User: The target is the ESAT-6-like protein from Corynebacterium.

Target sequence: MSQFKTEADVMRSTADHADNVNADVNREIDRIQDVAQSVRSSWEGRAQQSFDQLMIKYDDAQRRLTEALSDISNNIRDNAKNFENTDVTTTDNIDRIAATPGLAL

Starting nanobody, numbered sequentially like the target: QVQLVESGGGLVQAGGSLRLSCAASGITGEIYRSAWYRQDPGKQRALVARIFSSGYTYYDDSVKGRFTISRDNAKNTVHLQMNSLKPEDTAVYYCNARLRGSPVEYWGQGTQVTVSS

Predicted complex (target, then binder):
């Protein structure tokens, strides 16, 4: 029976979806940054300094979000690979997956 | 496959200048944002300068007025002109880039800058 292969295929599809969401989020954040940068030149002095500081925080938050989404998708793929290996290893992998905080979102 | 290669590091006396370059290869789109980071031993990398495809730049306060980031889109190269160097500028400098609409960050291997007093 290839039930574990079927579950692994579902897990990989879920990881692919998470990657697609990650790409979509990055495209939208880039679009917002383009708009923000286009209006910056109409500001002066302290407003520009505040904007620059906000943009650094915004870009850092984008990086952290991107890394977290990538970690989630990679962990799902690692678990799918482990489901395909052996019966003894599969039991240990199921225990690890049950302890994984992935659905704590 | 995107690869970033830094060059231009080395030993220089305080008050001197260096120009770092970062060449990107394997690019299949627009580089949206390039940056230089530096790292002291045992610390996390810290942002030094950033440039966006729009030409918008950001500099850390410690380097404003001394460092200039620029890019050459035709060659996919970003530069960091470092003037009036101080011993506290001694670090490994890393090039960083991200393509438009991509979640992937690319890093170079780093280039050592050493400023002697």

Reply: All the structures and binding outcomes here come from computational prediction, not from measurement.

User: What does Tyr32Asn/Arg100Asn do to the nanobody?

Reply: It is predicted to weaken binding sharply. In the starting design, Tyr32 in CDR1 lies against the target's Asp30, Gln33 and Asp34, hydrogen-bonding to the Asp30 backbone and to Asp34. Arg100 in CDR3 forms a salt bridge with that same Asp34. Asparagine is shorter than both and uncharged, so it probably replaces neither. The variant has no reliable pose, and the two effects cannot be separated.

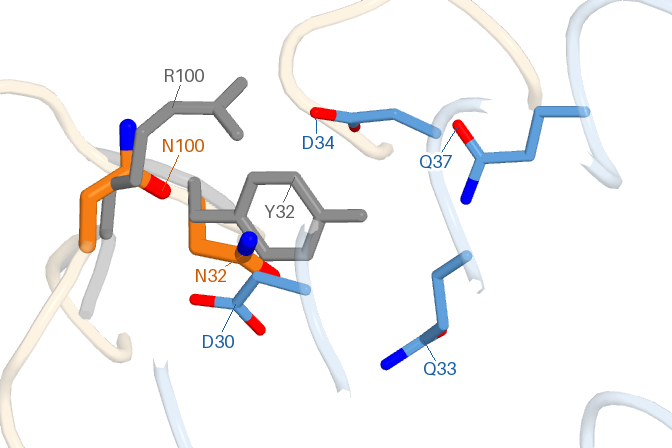
Tyr32Asn/Arg100Asn is laid onto the earlier pose near target Asp30, Gln33, Asp34 and Gln37, with old side chains gray, new ones orange and target residues blue. These views use one predicted model apiece and draw its polar contacts as dashes; the discussion ignores those that don't recur across predictions.

User: What about Arg98Met/Ser102Pro, both in CDR3?

Reply: This is a large predicted loss, with no dependable placement on the target. The binder's Arg98 pairs with the target's Asp30, a salt bridge that neutral methionine cannot make. Its Ser102 only grazes target Asn26, but proline restricts the backbone and could reshape the loop. Either swap might be responsible.

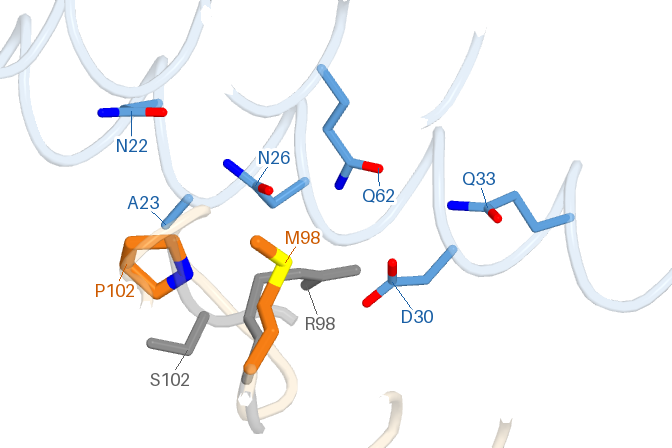
Arg98Met/Ser102Pro is overlaid on the earlier pose beside target Asn22, Ala23, Asn26, Asp30, Gln33 and Gln62.

User: And Tyr58Val/Arg98Lys?

Reply: The pair is predicted to be beneficial and becomes the parent sequence, the design that new variants are built on and compared with. Val58 in CDR2 rests on the target's Ile56 as tyrosine did, and Lys98 keeps the salt bridge to target Asp30. Elsewhere, the binder's Arg33 and framework Tyr37 gain hydrogen bonds to target Gln62 and Arg63 respectively, although Arg33 also comes near the like charge of Arg63. Smaller side chains may let the surfaces settle together, but neither swap can be credited alone.

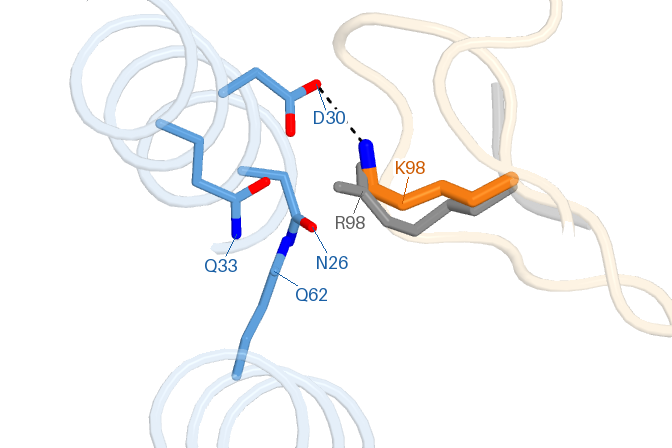
Arg98Lys is shown with target Asn26, Asp30, Gln33 and Gln62.

User: How does Arg50Trp in CDR2 fare?

Reply: It is predicted to be neutral, so the parent sequence keeps Arg50. That arginine forms a salt bridge with the target's Asp59 but sits near its positive Arg63. Tryptophan gives up both the attraction and the repulsion, and lies against target Met55, Ile56 and Asp59. The added nonpolar contact may roughly offset the lost charge pair.

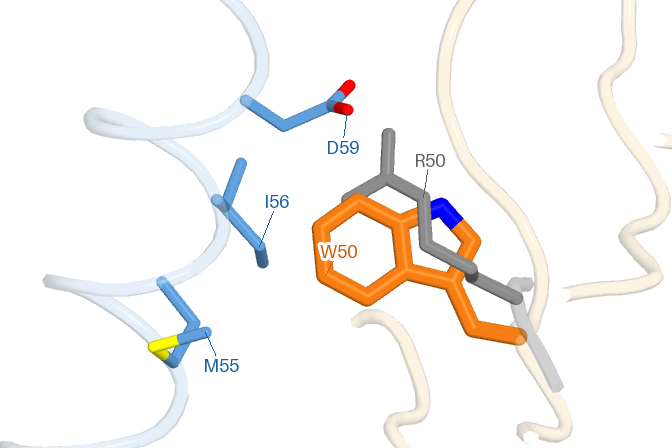
Arg50Trp appears beside target Met55, Ile56 and Asp59.

User: What happens with Tyr56Leu/Pro103Arg?

Reply: Predicted binding falls steeply. Tyr56 in CDR2 touches the target's Gln37, Arg40, Phe51, Asp52 and Met55, with a hydrogen bond to Asp52, whereas leucine retains only Gln37 and Arg40. In CDR3, Pro103 rests on target Asn22 and Ala23. Arginine there keeps Asn22 and adds a salt bridge to target Asp19 and a hydrogen bond to Ser70. Those bonds evidently do not rescue the variant, and it is unclear whether losing the tyrosine or the rigid proline is at fault.

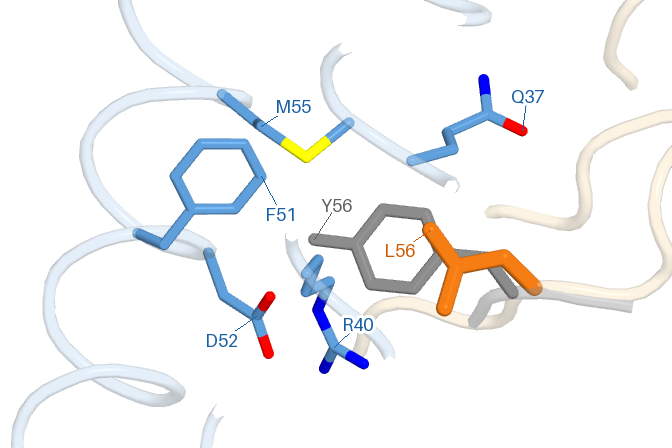
Tyr56Leu is drawn with target Gln37, Arg40, Phe51, Asp52 and Met55.

User: What does Phe52Leu do on its own?

Reply: It is predicted to strengthen binding and joins the parent sequence. This CDR2 position lies against the target's Gln33 and Gln37 with either side chain, so the differences are nearby. The binder's Lys64 gains a salt bridge to target Asp52, and its Tyr56 meets target Ser38. Binder Arg50 moves clear of target Arg63 and loses its packing on Asp59 while keeping the salt bridge, and binder Ser54 loses a hydrogen bond to target Gln37. Leucine may simply fit this helix surface more easily than a rigid ring.

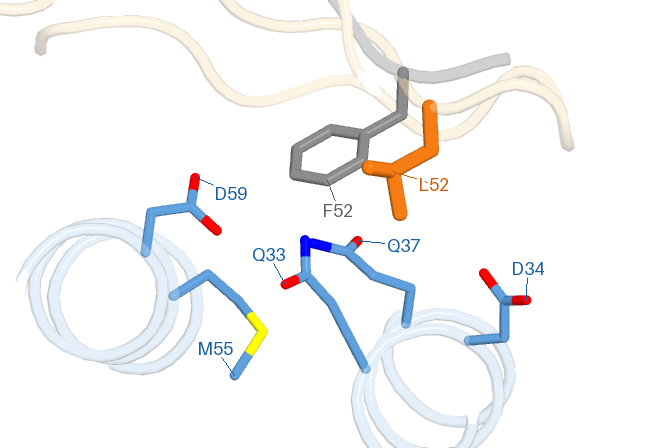
Phe52Leu is shown among target Gln33, Asp34, Gln37, Met55 and Asp59.

User: How about Arg100His?

Reply: That swap is predicted to be strongly deleterious, leaving no trustworthy pose. Histidine is shorter than arginine and mostly uncharged at neutral pH, so it is unlikely to sustain the salt bridge to the target's Asp34. As nothing else changes, the loss traces to binder position 100.

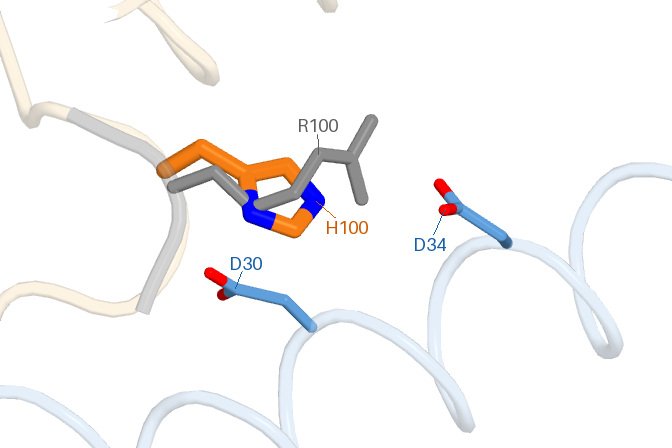
Arg100His is drawn near target Asp30 and Asp34.

User: What comes of Leu52Phe/Pro103Ile?

Reply: The result is a predicted loss. The binder's Phe52 touches the same target glutamines as leucine, but the salt bridge from binder Lys64 to target Asp52 disappears, and binder Arg50 again approaches target Arg63. Ile103 extends proline's contact with target Asn22 to Ala23 and Asn26. Undoing the favorable leucine swap could explain the outcome, so isoleucine's own effect is uncertain.

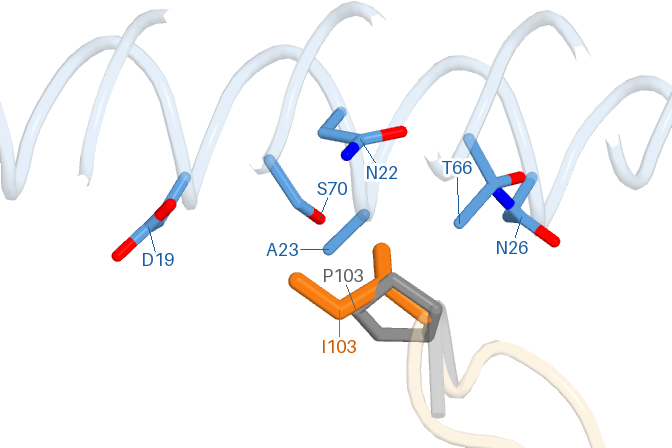
Pro103Ile appears with target Asp19, Asn22, Ala23, Asn26, Thr66 and Ser70.

User: And Leu99Phe/Glu105Asp in CDR3?

Reply: Binding is predicted to weaken greatly, and the complex cannot be placed with confidence. The binder's Glu105 lies against the target's Arg63 and forms a salt bridge with it. Aspartate keeps the charge but is one carbon shorter and may fall out of reach. Binder Leu99 only brushes target Asp30, though a bulkier ring could disturb the loop.

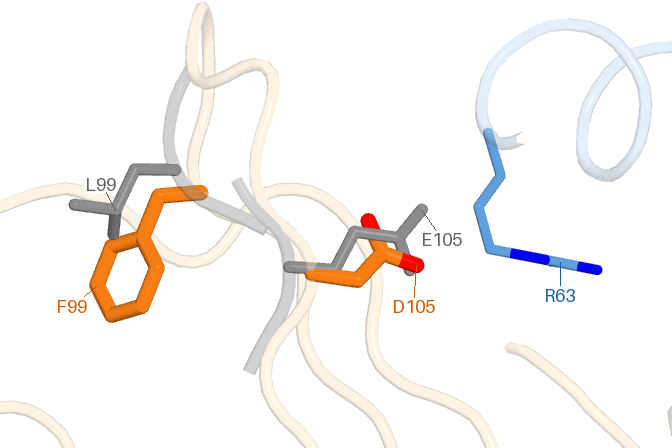
Leu99Phe/Glu105Asp is shown with target Arg63.

User: What is the outcome for Tyr32Leu/Leu99Glu?

Reply: It is a large predicted loss. The binder's Leu32 still touches the target's Asp30, but loses tyrosine's hydrogen bonds and its contact with Asp34. Binder Glu99 makes as little contact as leucine did, while bringing negative charge toward Asp30. Both changes plausibly suit this acidic stretch of helix poorly.

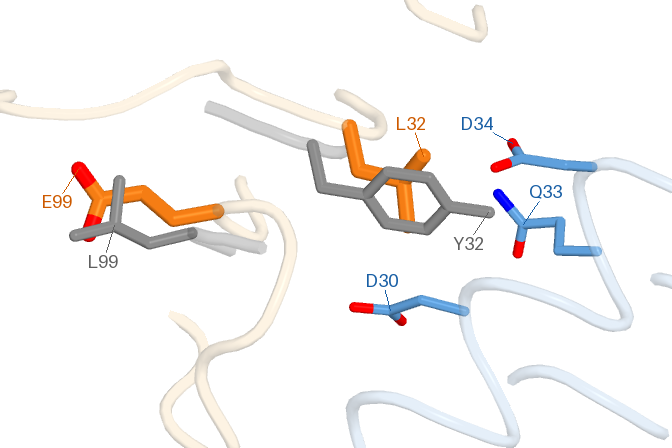
Tyr32Leu/Leu99Glu is drawn beside target Asp30, Gln33 and Asp34.

User: How does Leu52Val/Gly101Arg compare with the parent sequence?

Reply: It is predicted to be highly deleterious, with no convincing pose. Gly101 in CDR3 hydrogen-bonds through its backbone to the target's Asp30, and a large side chain could obstruct that close approach despite its complementary charge. Valine at binder position 52 may also be too short to reach target Gln33 and Gln37.

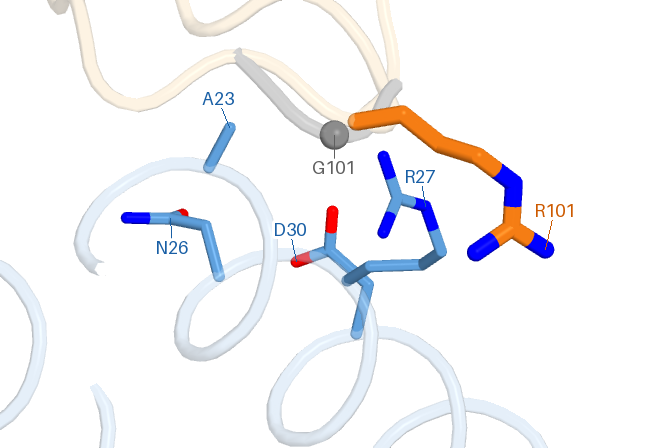
Gly101Arg is shown near target Ala23, Asn26, Arg27 and Asp30.

User: What about Leu52Phe/Lys98Trp?

Reply: Predicted binding drops substantially, and the nanobody shifts on the target. Its Trp98 rests on target Thr66 in place of lysine's salt bridge to Asp30, and its Arg33 no longer lies against target Asp59. The binder's Phe52 keeps the glutamine contacts but is already known to be less favored than leucine. Trading a charge pair for a bulky ring probably deepens the loss.

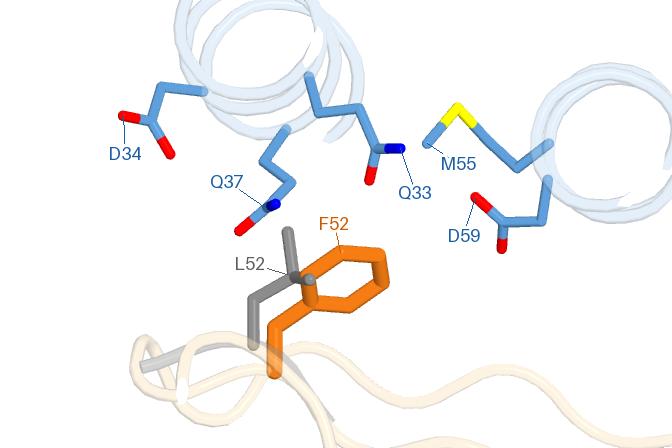
Leu52Phe appears with target Gln33, Asp34, Gln37, Met55 and Asp59.

User: What do the CDR2 swaps Arg50His/Thr57His give?

Reply: They are predicted to weaken binding. The binder's His50 makes a hydrogen bond to the target's Asp59 where arginine made a salt bridge. Thr57 only skims target Gln37, and His57 finds no lasting contact. Binder Tyr56 gains contacts, but binder Lys64 loses its salt bridge to target Asp52. Histidine may give up arginine's charge without supplying tryptophan's compensating surface, though the paired swaps leave that uncertain.

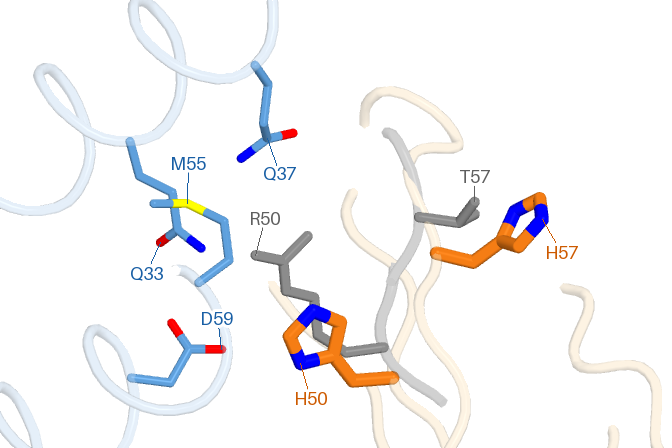
Arg50His/Thr57His is drawn with target Gln33, Gln37, Met55 and Asp59.

User: And exchanging the basic residues, Lys98Arg/Arg100Lys?

Reply: The exchange is predicted to be severely deleterious. The binder's Arg98 still pairs with the target's Asp30, but its Lys100 loses the salt bridge to Asp34 and holds no other stable contact. The hydrogen bond from binder Tyr37 to target Arg63 also goes. Since the starting design accommodates Arg98, position 100 is the likelier main cause, perhaps needing arginine's reach and broad guanidinium group as well as its charge.

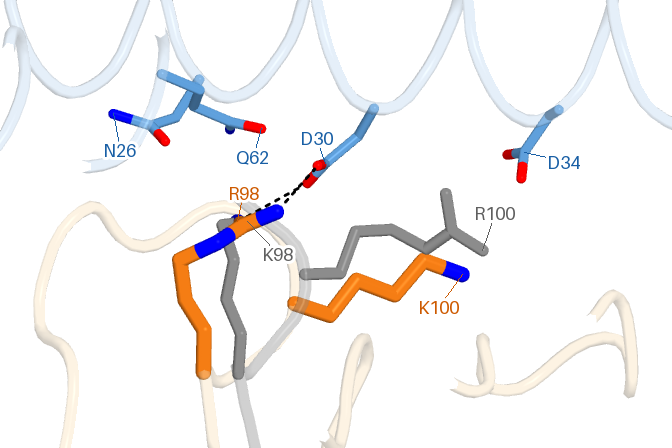
Lys98Arg/Arg100Lys is shown beside target Asn26, Asp30, Asp34 and Gln62.

User: What does Tyr32Arg/Ser54Asn do?

Reply: It brings a large predicted loss, and no reliable pose emerges. Arginine might seem suited to the target's Asp30 and Asp34, but it may not reproduce the way the binder's Tyr32 combines a flat ring with hydrogen bonds. Ser54 in CDR2 has only glancing contact with target Asp34, although its replacement could contribute too.

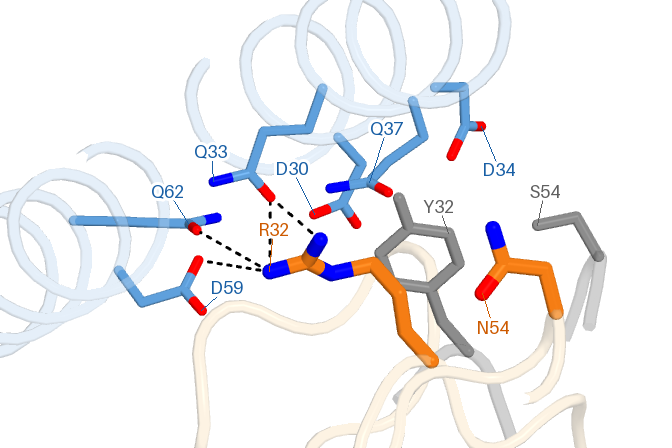
Tyr32Arg/Ser54Asn appears among target Asp30, Gln33, Asp34, Gln37, Asp59 and Gln62.

User: How does Arg100Ile fare?

Reply: Binding is predicted to weaken drastically, again without a credible pose. Isoleucine's branched hydrocarbon side chain offers the target's Asp34 neither a charge nor a hydrogen bond. This fits the losses in the variants carrying asparagine, histidine or lysine at binder position 100.

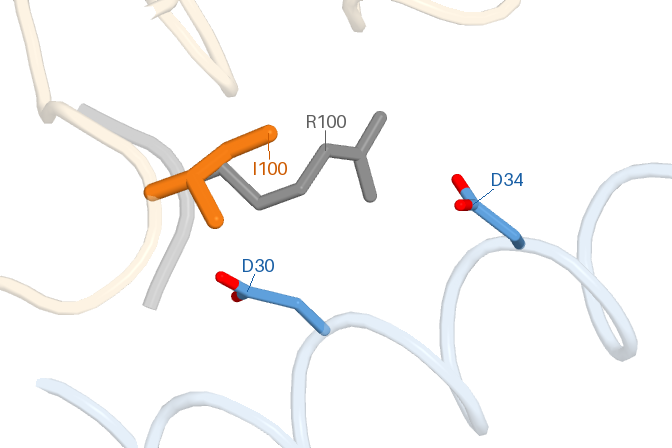
Arg100Ile is laid onto the earlier pose near target Asp30 and Asp34.

User: What about Tyr56Val/Tyr59Gln in CDR2?

Reply: This variant is a predicted gain and becomes the parent sequence. The binder's Tyr56 lies on the target's Gln37 and Ser38, whereas valine rests on Arg40. Binder Tyr59 has no consistent contact, and glutamine only just reaches target Gln53. The salt bridge from binder Lys64 to target Asp52 is lost, so the contacts do not explain the gain. It does show that the ring at position 56 is dispensable in this setting.

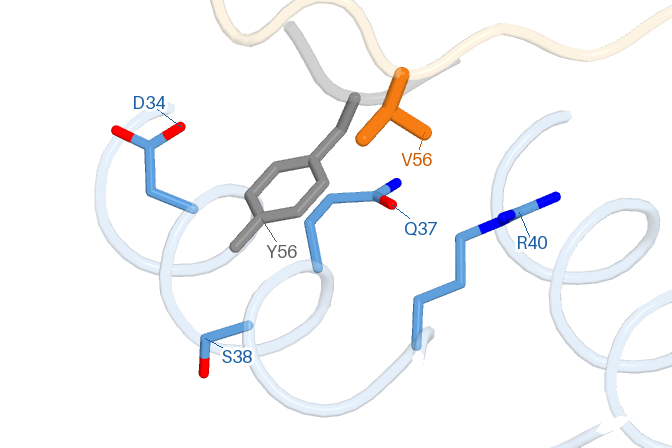
Tyr56Val is drawn with target Asp34, Gln37, Ser38 and Arg40.

User: And Tyr32Leu by itself?

Reply: It is predicted to be strongly deleterious, and the pose becomes unreliable. Leucine has neither the ring that lies across the target's Asp30, Gln33 and Asp34 nor a hydroxyl for hydrogen bonding. With no accompanying swap, this loss belongs to binder position 32.

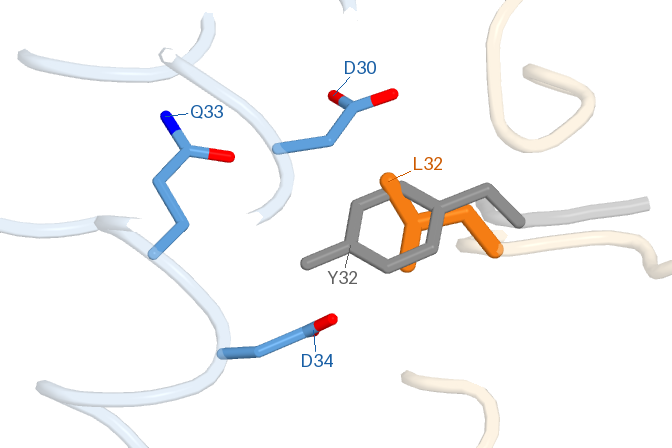
Tyr32Leu is shown beside target Asp30, Gln33 and Asp34.

User: Which design comes out best overall?

Reply: The one carrying Phe52Leu/Tyr56Val/Tyr58Val/Tyr59Gln/Arg98Lys. It is a large predicted gain over the start, with moderate confidence in the modelled interface.

Its sequence is: QVQLVESGGGLVQAGGSLRLSCAASGITGEIYRSAWYRQDPGKQRALVARILSSGVTVQDDSVKGRFTISRDNAKNTVHLQMNSLKPEDTAVYYCNAKLRGSPVEYWGQGTQVTVSS

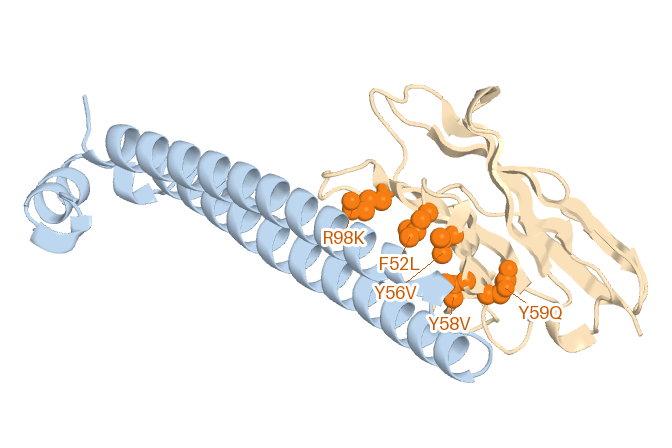
The whole final complex has the target in pale blue, the binder in pale orange and the side chains that differ from the start as orange spheres.

User: What does this target want from a binder?

Reply: The predictions favor a precise match to the target's acidic helix face at Asp30 and Asp34. The binder's Tyr32 and Arg100 have the firmest support, since replacing either alone brings a large predicted loss. Asp30 also takes a positive side chain at binder position 98 and a backbone hydrogen bond from Gly101, though those positions change only in paired swaps.

Across the site, the favored design sets binder Arg33 and Arg50 against target Asp59, and binder Tyr37 and Glu105 against target Arg63. Tryptophan is a neutral alternative at position 50.

In CDR2, the predictions favor compact aliphatic side chains: Leu52 against target Gln33 and Gln37, Val56 against Arg40, and Val58 against Asp52 and Ile56. Only the leucine's benefit is isolated.

They argue against replacing Tyr32 or Arg100, even with lysine for the latter, and against removing the charge at position 98. Shortening Glu105 or changing CDR3's glycine and proline also looks risky, on less direct evidence.